# Nanobody mutations at a helical surface of a DUF2249 protein

The target was a DUF2249 domain-containing protein from unclassified Gammaproteobacteria, possibly a single domain of it. The site comprised two helices, neighbouring loop residues and the C-terminal tail.

Target sequence: MPHFPENPLANMAFDPSAIDRTIDLDEPDETAALAQVERLIAEAPPGQCLLLRFPPATGDGRETLFQPLGRFLLEARRAGRIARCLPAADGAGYVIALPASSESD

Starting nanobody sequence: QVQLQESGGGLVQPGGSLRLSCAASGRTIHTLDLGWFRQAPGKGREFVASIWSLTGSADYTDSVKGRFTISRDNAKNTMYLQMNNLKPEDTATYYCARLKRGRSVGDVEGYDHWGQGTQVTVSS

Structure prediction before any mutation:
Amino acid sequence: MPHFPENPLANMAFDPSAIDRTIDLDEPDETAALAQVERLIAEAPPGQCLLLRFPPATGDGRETLFQPLGRFLLEARRAGRIARCLPAADGAGYVIALPASSESD
Amino acid sequence: QVQLQESGGGLVQPGGSLRLSCAASGRTIHTLDLGWFRQAPGKGREFVASIWSLTGSADYTDSVKGRFTISRDNAKNTMYLQMNNLKPEDTATYYCARLKRGRSVGDVEGYDHWGQGTQVTVSS
Repeated sequence: MPHFPENPLANMAFDPSAIDRTIDLDEPDETAALAQVERLIAEAPPGQCLLLRFPPATGDGRETLFQPLGRFLLEARRAGRIARCLPAADGAGYVIALPASSESD
Repeated sequence: QVQLQESGGGLVQPGGSLRLSCAASGRTIHTLDLGWFRQAPGKGREFVASIWSLTGSADYTDSVKGRFTISRDNAKNTMYLQMNNLKPEDTATYYCARLKRGRSVGDVEGYDHWGQGTQVTVSS
């Protein structure tokens, strides 16, 4: 699991009206789900805020996308493809913000 | 600035194969979202295939699925398009280009840094 520092602004928590688009990641295959997310990020308008949702943990030990998607989103942020990512409070999603302007050549 | 240059085109019989190359300079290829387009005489450029920088996953137009494979070799800073089972309708000038951020993969206006093109002719 990628470690995110505790967000001291948790009181400014996720505002549904600030989300431009909610995407339900229904792909059962992890590789396909990550490819879907990369396409969404590449095609999204600058400054857009997306909520990515995936099936929650069931308590029976089945893996969710929380860890692999978190690792991918951190790499995407380091590469400048997204500006921010925050886990959803219920652990079954991420809020991401696209950079406000195009990446320079 | 990134520059892209295509090569590997030629004349081939139906059912034959060619591999196109798109050599990049100015930036490392694994940082680029790249695509192949083709243009037949009298027609606009149409999307053929793309490869995504982070996952390395690919998209293909329906008419080439199962016949064409896009790939890249980071050591040679080159993207490839392996074209198998070629048909006369694949005859076109093939171009590679970089996908701009915030644009749809199939939108020709969403690409820049176009190469100069390489001709593929499929004829008996």

All structures were computed, and every statement about binding is a prediction from a modelled interface, not a measurement. Numbering is sequential along each chain and follows no antibody scheme. Residues belong to the binder unless assigned to the target.

Initially, CDR2 lay against the helices around target E38 and F72, CDR1 met target R81, and CDR3 reached target A42, E43 and R81. Each variant was made from, and compared with, the best design so far, termed the reference.

## 1. D33A/S57G/K100R

The D33A/S57G/K100R mutations spared predicted affinity, and the starting design remained the reference. In CDR1, A33 lost a salt bridge to target R81 but also escaped the like charge of target E38, effects that may have cancelled. Positions 57 and 100 had only marginal contacts to lose. Elsewhere, I29 and L32 gained contacts with target R81, while R101 stopped packing against it.

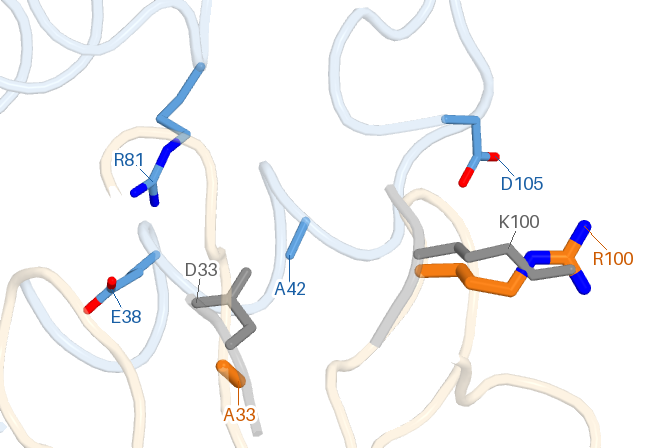
D33A and K100R near target E38, A42 and R81, with old side chains gray, new ones orange and target residues blue. Each close-up shows one of several predicted models, with close polar atoms joined by dashes; the description keeps to bonds found in a majority of the models.

## 2. S53T/L54Y/S104F

In the model, S53T/L54Y/S104F appeared to leave the binder far worse at binding, with no reliable pose. In CDR2, S53 had hydrogen-bonded to target E38 and R81, and L54 had nestled against target E38, F72 and A76. A branched threonine and a bulky tyrosine may have crowded this region, although the enlargement of S104, which had grazed target E43, could also have contributed.

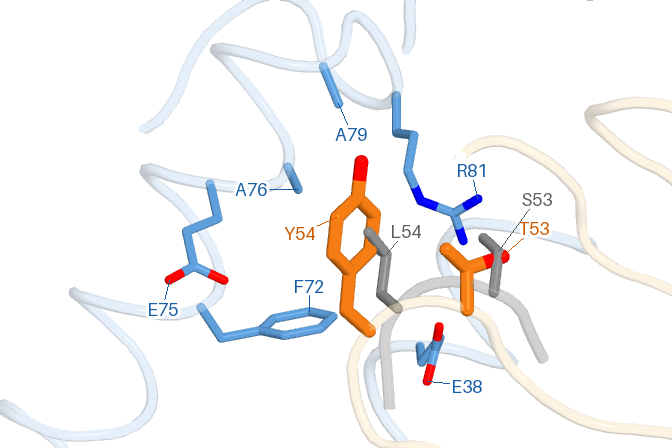
L54Y and S53T beside target E38, F72, A76 and R81.

## 3. W52N/D59W/R101Q

W52N/D59W/R101Q was a large predicted loss for binding, and the complex could not be modelled with confidence. W52 had covered target E38, R39 and A42, D59 had formed a salt bridge with target R39, and R101 had hydrogen-bonded to the backbone of target G80 and R81. Nonpolar surface, a charge pair and a long hydrogen-bond donor were removed together, so none could be singled out.

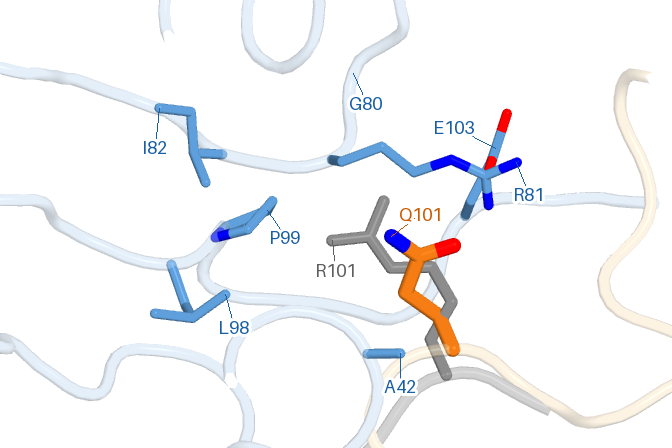
R101Q overlaid on the earlier pose, near target G80, R81 and E103.

## 4. S57T/R101K

S57T/R101K was predicted to be strongly affinity-reducing and gave no dependable pose. Lysine kept the charge at CDR3 position 101 but lacked the flat guanidinium group, which can donate several hydrogen bonds to a backbone. That difference may have mattered, as may the added methyl group at position 57, close to target A35 and R39.

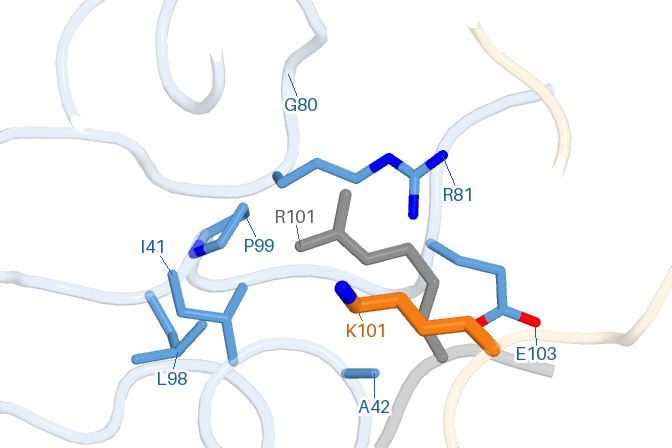
R101K beside target G80, R81 and E103.

## 5. H30N/L32M/G56A

In this binder, H30N/L32M/G56A boosted predicted binding, and the variant became the reference. The contacts did not explain the gain: position 30 still had no stable partner, position 32 still grazed target R81, and position 56 still grazed target E38. An effect on CDR1 or CDR2 conformation was possible.

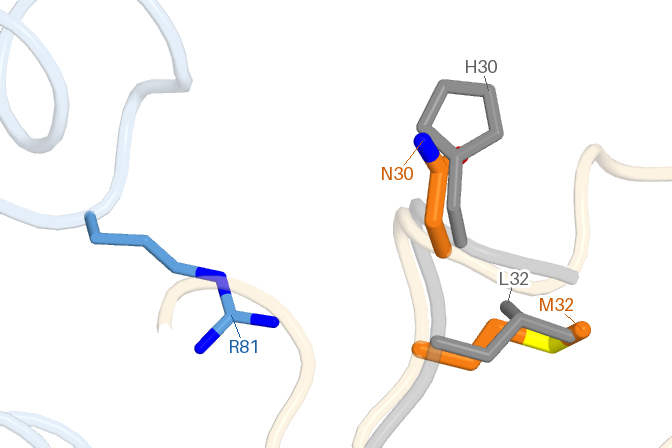
L32M and H30N with target R81.

## 6. R27M/W52K/R103N

The R27M/W52K/R103N mutations severely compromised predicted affinity, leaving the binder's placement uncertain. Lysine replaced the broad ring of W52 with a positive charge, plausibly a poor match for target R39 and A42. R27 had also rested against target D105, and R103 had brushed target A42 and E43, so two arginines near acidic residues were lost as well.

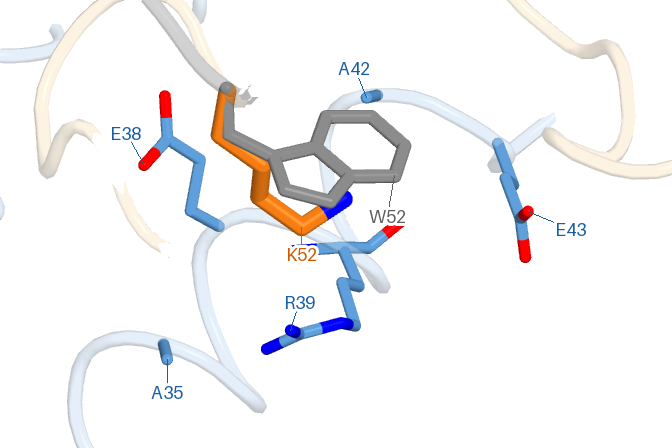
W52K overlaid on the earlier pose, near target E38, R39 and A42.

## 7. S57R/D59G

S57R/D59G appeared to leave the modelled binder much worse at binding, and no convincing complex emerged. Glycine removed the carboxylate that had paired with target R39, while arginine placed a positive charge near that same residue. Together they may have turned a local attraction into repulsion.

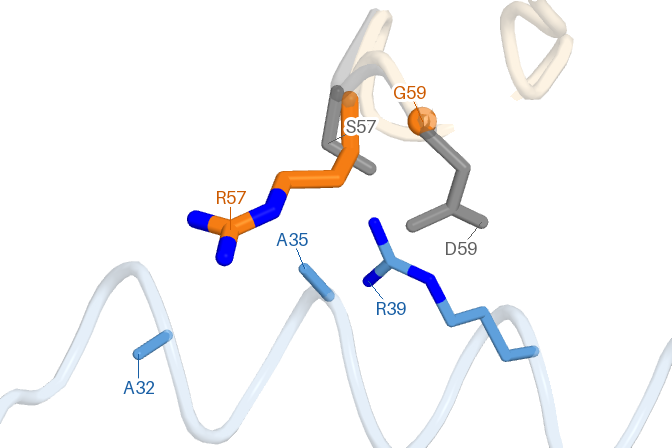
S57R and D59G overlaid on the earlier pose, near target A35 and R39.

## 8. T31D/S57L

T31D/S57L amounted to a major loss for predicted binding, without a trustworthy pose. T31 had bonded to target R81 through its backbone, which aspartate could in principle also do, so the contacts offered no clear explanation. Position 57 may have lacked room beside target A35 and R39: glycine had been tolerated, whereas threonine, arginine and leucine all accompanied losses, though never as lone mutations.

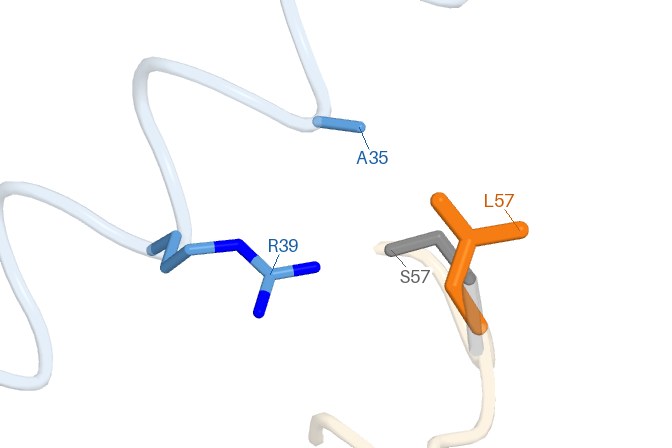
S57L beside target A35 and R39.

## 9. W52L/R103Y

W52L/R103Y was predicted to be affinity-enhancing, and both mutations were carried into the new reference. L52 still packed against target E38 and R39, though no longer A42, and Y103 touched target A42 and E43 as lightly as arginine had. A backbone hydrogen bond from A58 to target R39 disappeared. The contacts thus left the gain unexplained, but set against the asparagine and lysine variants, the result suggested that position 52 needed nonpolar character more than an aromatic ring.

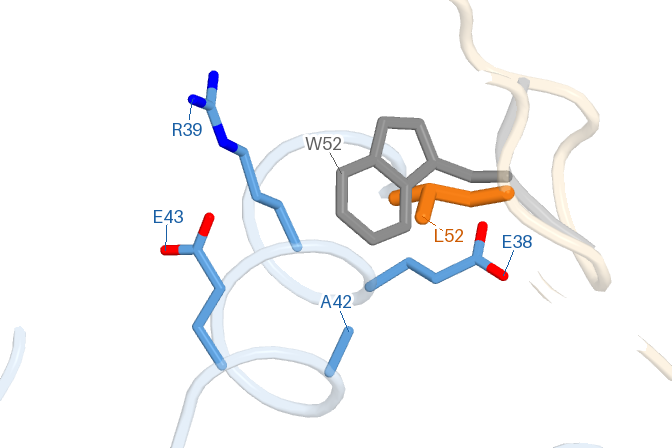
W52L beside target E38, R39 and A42.

## 10. L54D/G102D

In this binder, L54D/G102D sharply reduced predicted binding, and the pose became unreliable. L54 had packed among target E38, F72, E75 and A76, where aspartate would face two like charges and offer little nonpolar surface. G102 had formed a backbone-to-backbone hydrogen bond with target A42, a close approach that a side chain might obstruct.

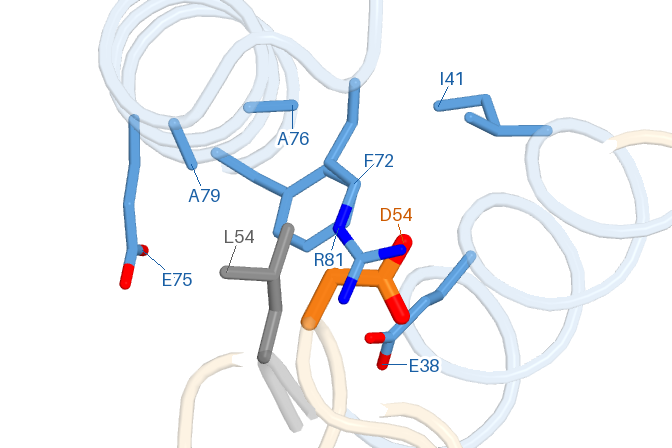
L54D overlaid on the earlier pose, among target E38, F72, E75 and A76.

## 11. R101G/G102D

The R101G/G102D mutations greatly compromised predicted affinity, and the model settled on no clear pose. Glycine removed the side chain that had reached the backbone of target G80 and rested against target S102. Aspartate again replaced the glycine bonded to target A42, bringing negative charge near target E43. Either could have unseated CDR3.

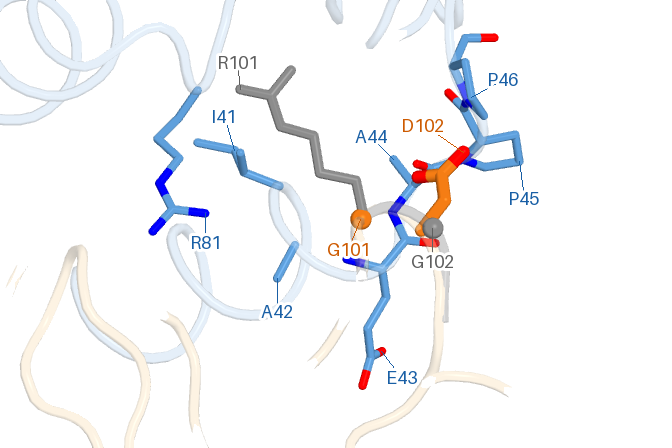
R101G and G102D overlaid on the earlier pose, near target A42, E43 and R81.

## 12. L54Y/A56R

In the model, L54Y/A56R appeared to make the binder far worse at binding, with no credible placement. A56 had only skimmed target E38, and the opposite charge of arginine did not rescue the variant. Tyrosine at position 54 had now accompanied losses with different partner mutations, consistent with limited room between the target helices.

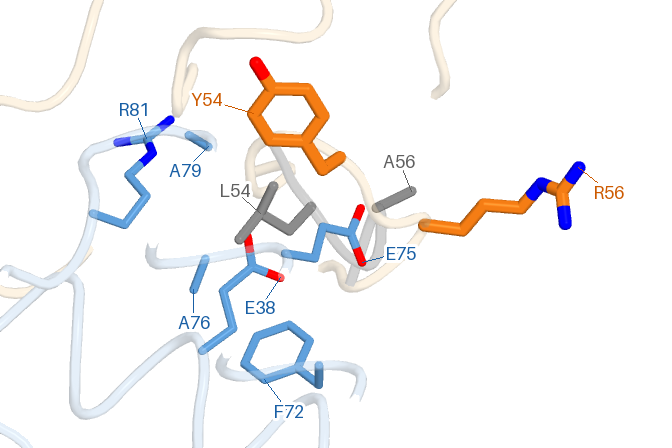
L54Y and A56R overlaid on the earlier pose, near target E38, F72 and E75.

## 13. L54F/S104D

L54F/S104D was a heavy loss for modelled binding and yielded no secure pose. Phenylalanine is nonpolar and lacks tyrosine's hydroxyl, so if position 54 was responsible, the rigid ring was the likely obstacle. Aspartate at binder position 104 may independently have been repelled by target E43.

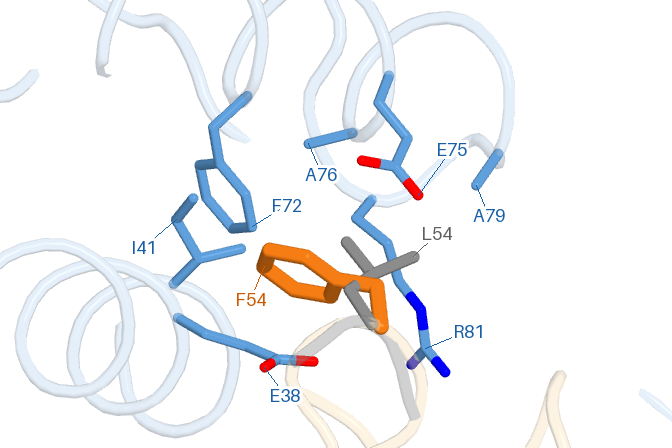
L54F overlaid on the earlier pose, among target E38, F72, E75 and A76.

## 14. S53G/L54M

S53G/L54M was predicted to be affinity-neutral and was not retained. G53 kept the backbone hydrogen bond to target E38 but lost serine's bond to target R81. M54 preserved leucine's contacts and additionally reached target R81, while T55 gained packing against target A35. A flexible nonpolar chain apparently fitted where rings and aspartate had not, and the extra packing may have offset the lost bond.

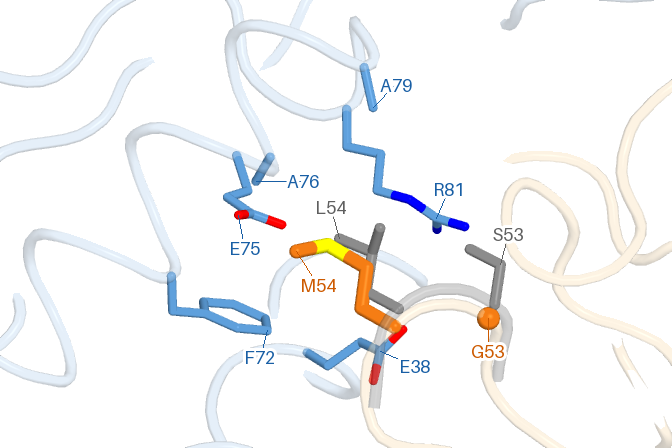
L54M and S53G beside target E38, F72, E75 and R81.

## 15. M32P/L99Y

In this binder, M32P/L99Y boosted predicted binding, and the variant became the reference. L99 had made no lasting contact, whereas Y99 packed against target A42 and hydrogen-bonded to its backbone, as suits a long aromatic side chain with a terminal hydroxyl. P32 lost a slight contact with target R81 but may have stiffened CDR1.

N30 now packed against target A79 and bonded to its backbone, and L52 reached target A42, while R101 lost its contacts with target G80 and S102. Y99 offered the more direct explanation, but the two mutations were not tested separately.

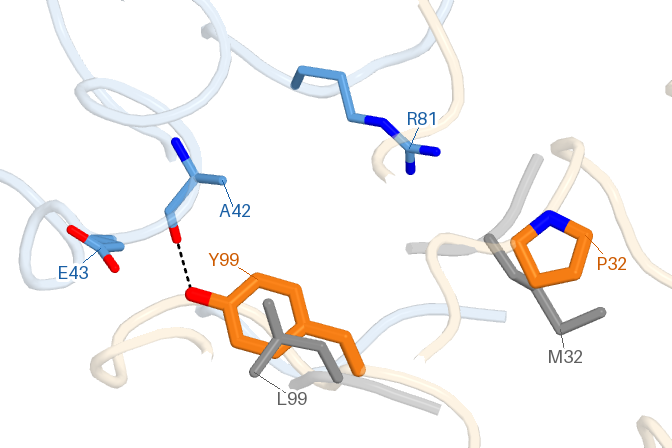
L99Y and M32P near target A42, E43 and R81.

## 16. I29G/V105L

The I29G/V105L mutations spared predicted affinity and were not kept. Position 29 had no persistent contact before or after. L105 retained valine's packing and backbone hydrogen bond with target E43 and extended to target R39, but the added contact brought no evident net benefit.

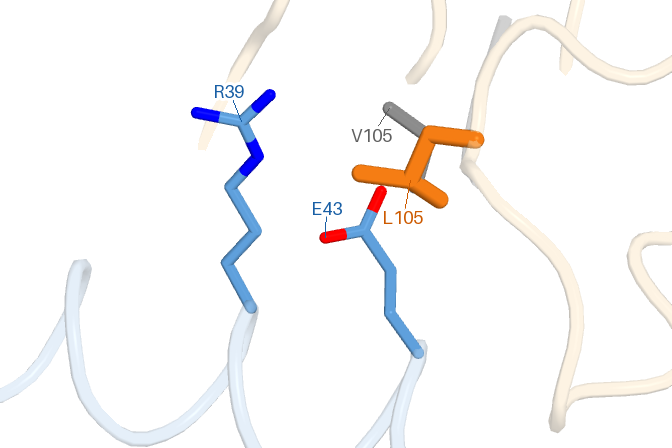
V105L beside target R39 and E43.

## 17. I29G/E109G

I29G/E109G appeared to leave the modelled binder no better or worse at binding, and the reference stood. Neither position engaged the target steadily in either form, which probably explained why both side chains could be removed.

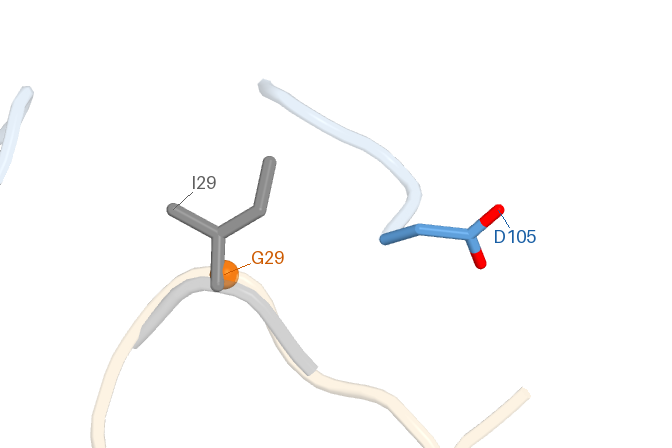
I29G with target D105.

## The best design and the target's preferences

The best design was variant 15, which carried H30N/L32P/W52L/G56A/L99Y/R103Y relative to the start. It was predicted to bind far better than the starting nanobody, although its modelled interface was only moderately confident.

Final sequence: QVQLQESGGGLVQPGGSLRLSCAASGRTINTPDLGWFRQAPGKGREFVASILSLTASADYTDSVKGRFTISRDNAKNTMYLQMNNLKPEDTATYYCARYKRGYSVGDVEGYDHWGQGTQVTVSS

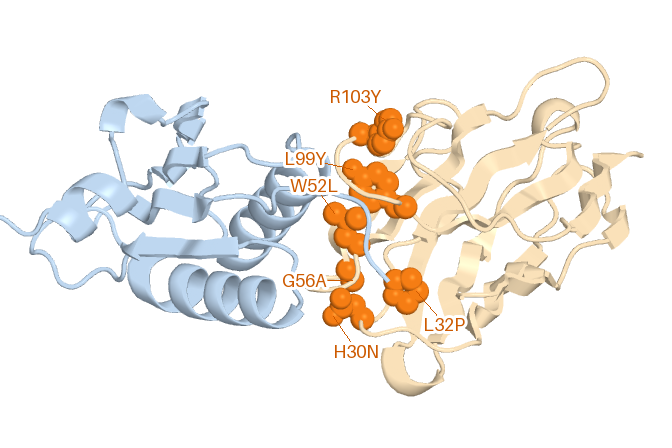
The final complex, with the target pale blue, the binder pale orange and side chains that differ from the start as orange spheres.

Because mutations came in groups, the preferences at individual positions remained inferences. In CDR2, the predictions favored nonaromatic, nonpolar side chains against the helices: leucine at 52, and leucine or methionine at 54. Target E38 was held by hydrogen bonds from S53, L54 and T55, largely through their backbones. A small residue at 57 and aspartate at 59 suited target A35 and R39.

In CDR3, the predictions favored tyrosine at 99 and glycine at 102, both bonded to the backbone of target A42. Arginine at 101 was also favored, despite the like charge of nearby target R81. V105 met target E43, and R98 formed a salt bridge with target D105. In CDR1, N30 engaged target A79, while T31 and D33 engaged target R81, although the D33 salt bridge appeared dispensable.

The predictions disfavored aromatic or acidic residues at 54, polar or charged ones at 52, enlargement of 57, removal of D59, replacement of R101 and aspartate at 102 or 104. Overall, they favored compact nonpolar packing on the helices, supported by hydrogen bonds to the target's exposed backbone.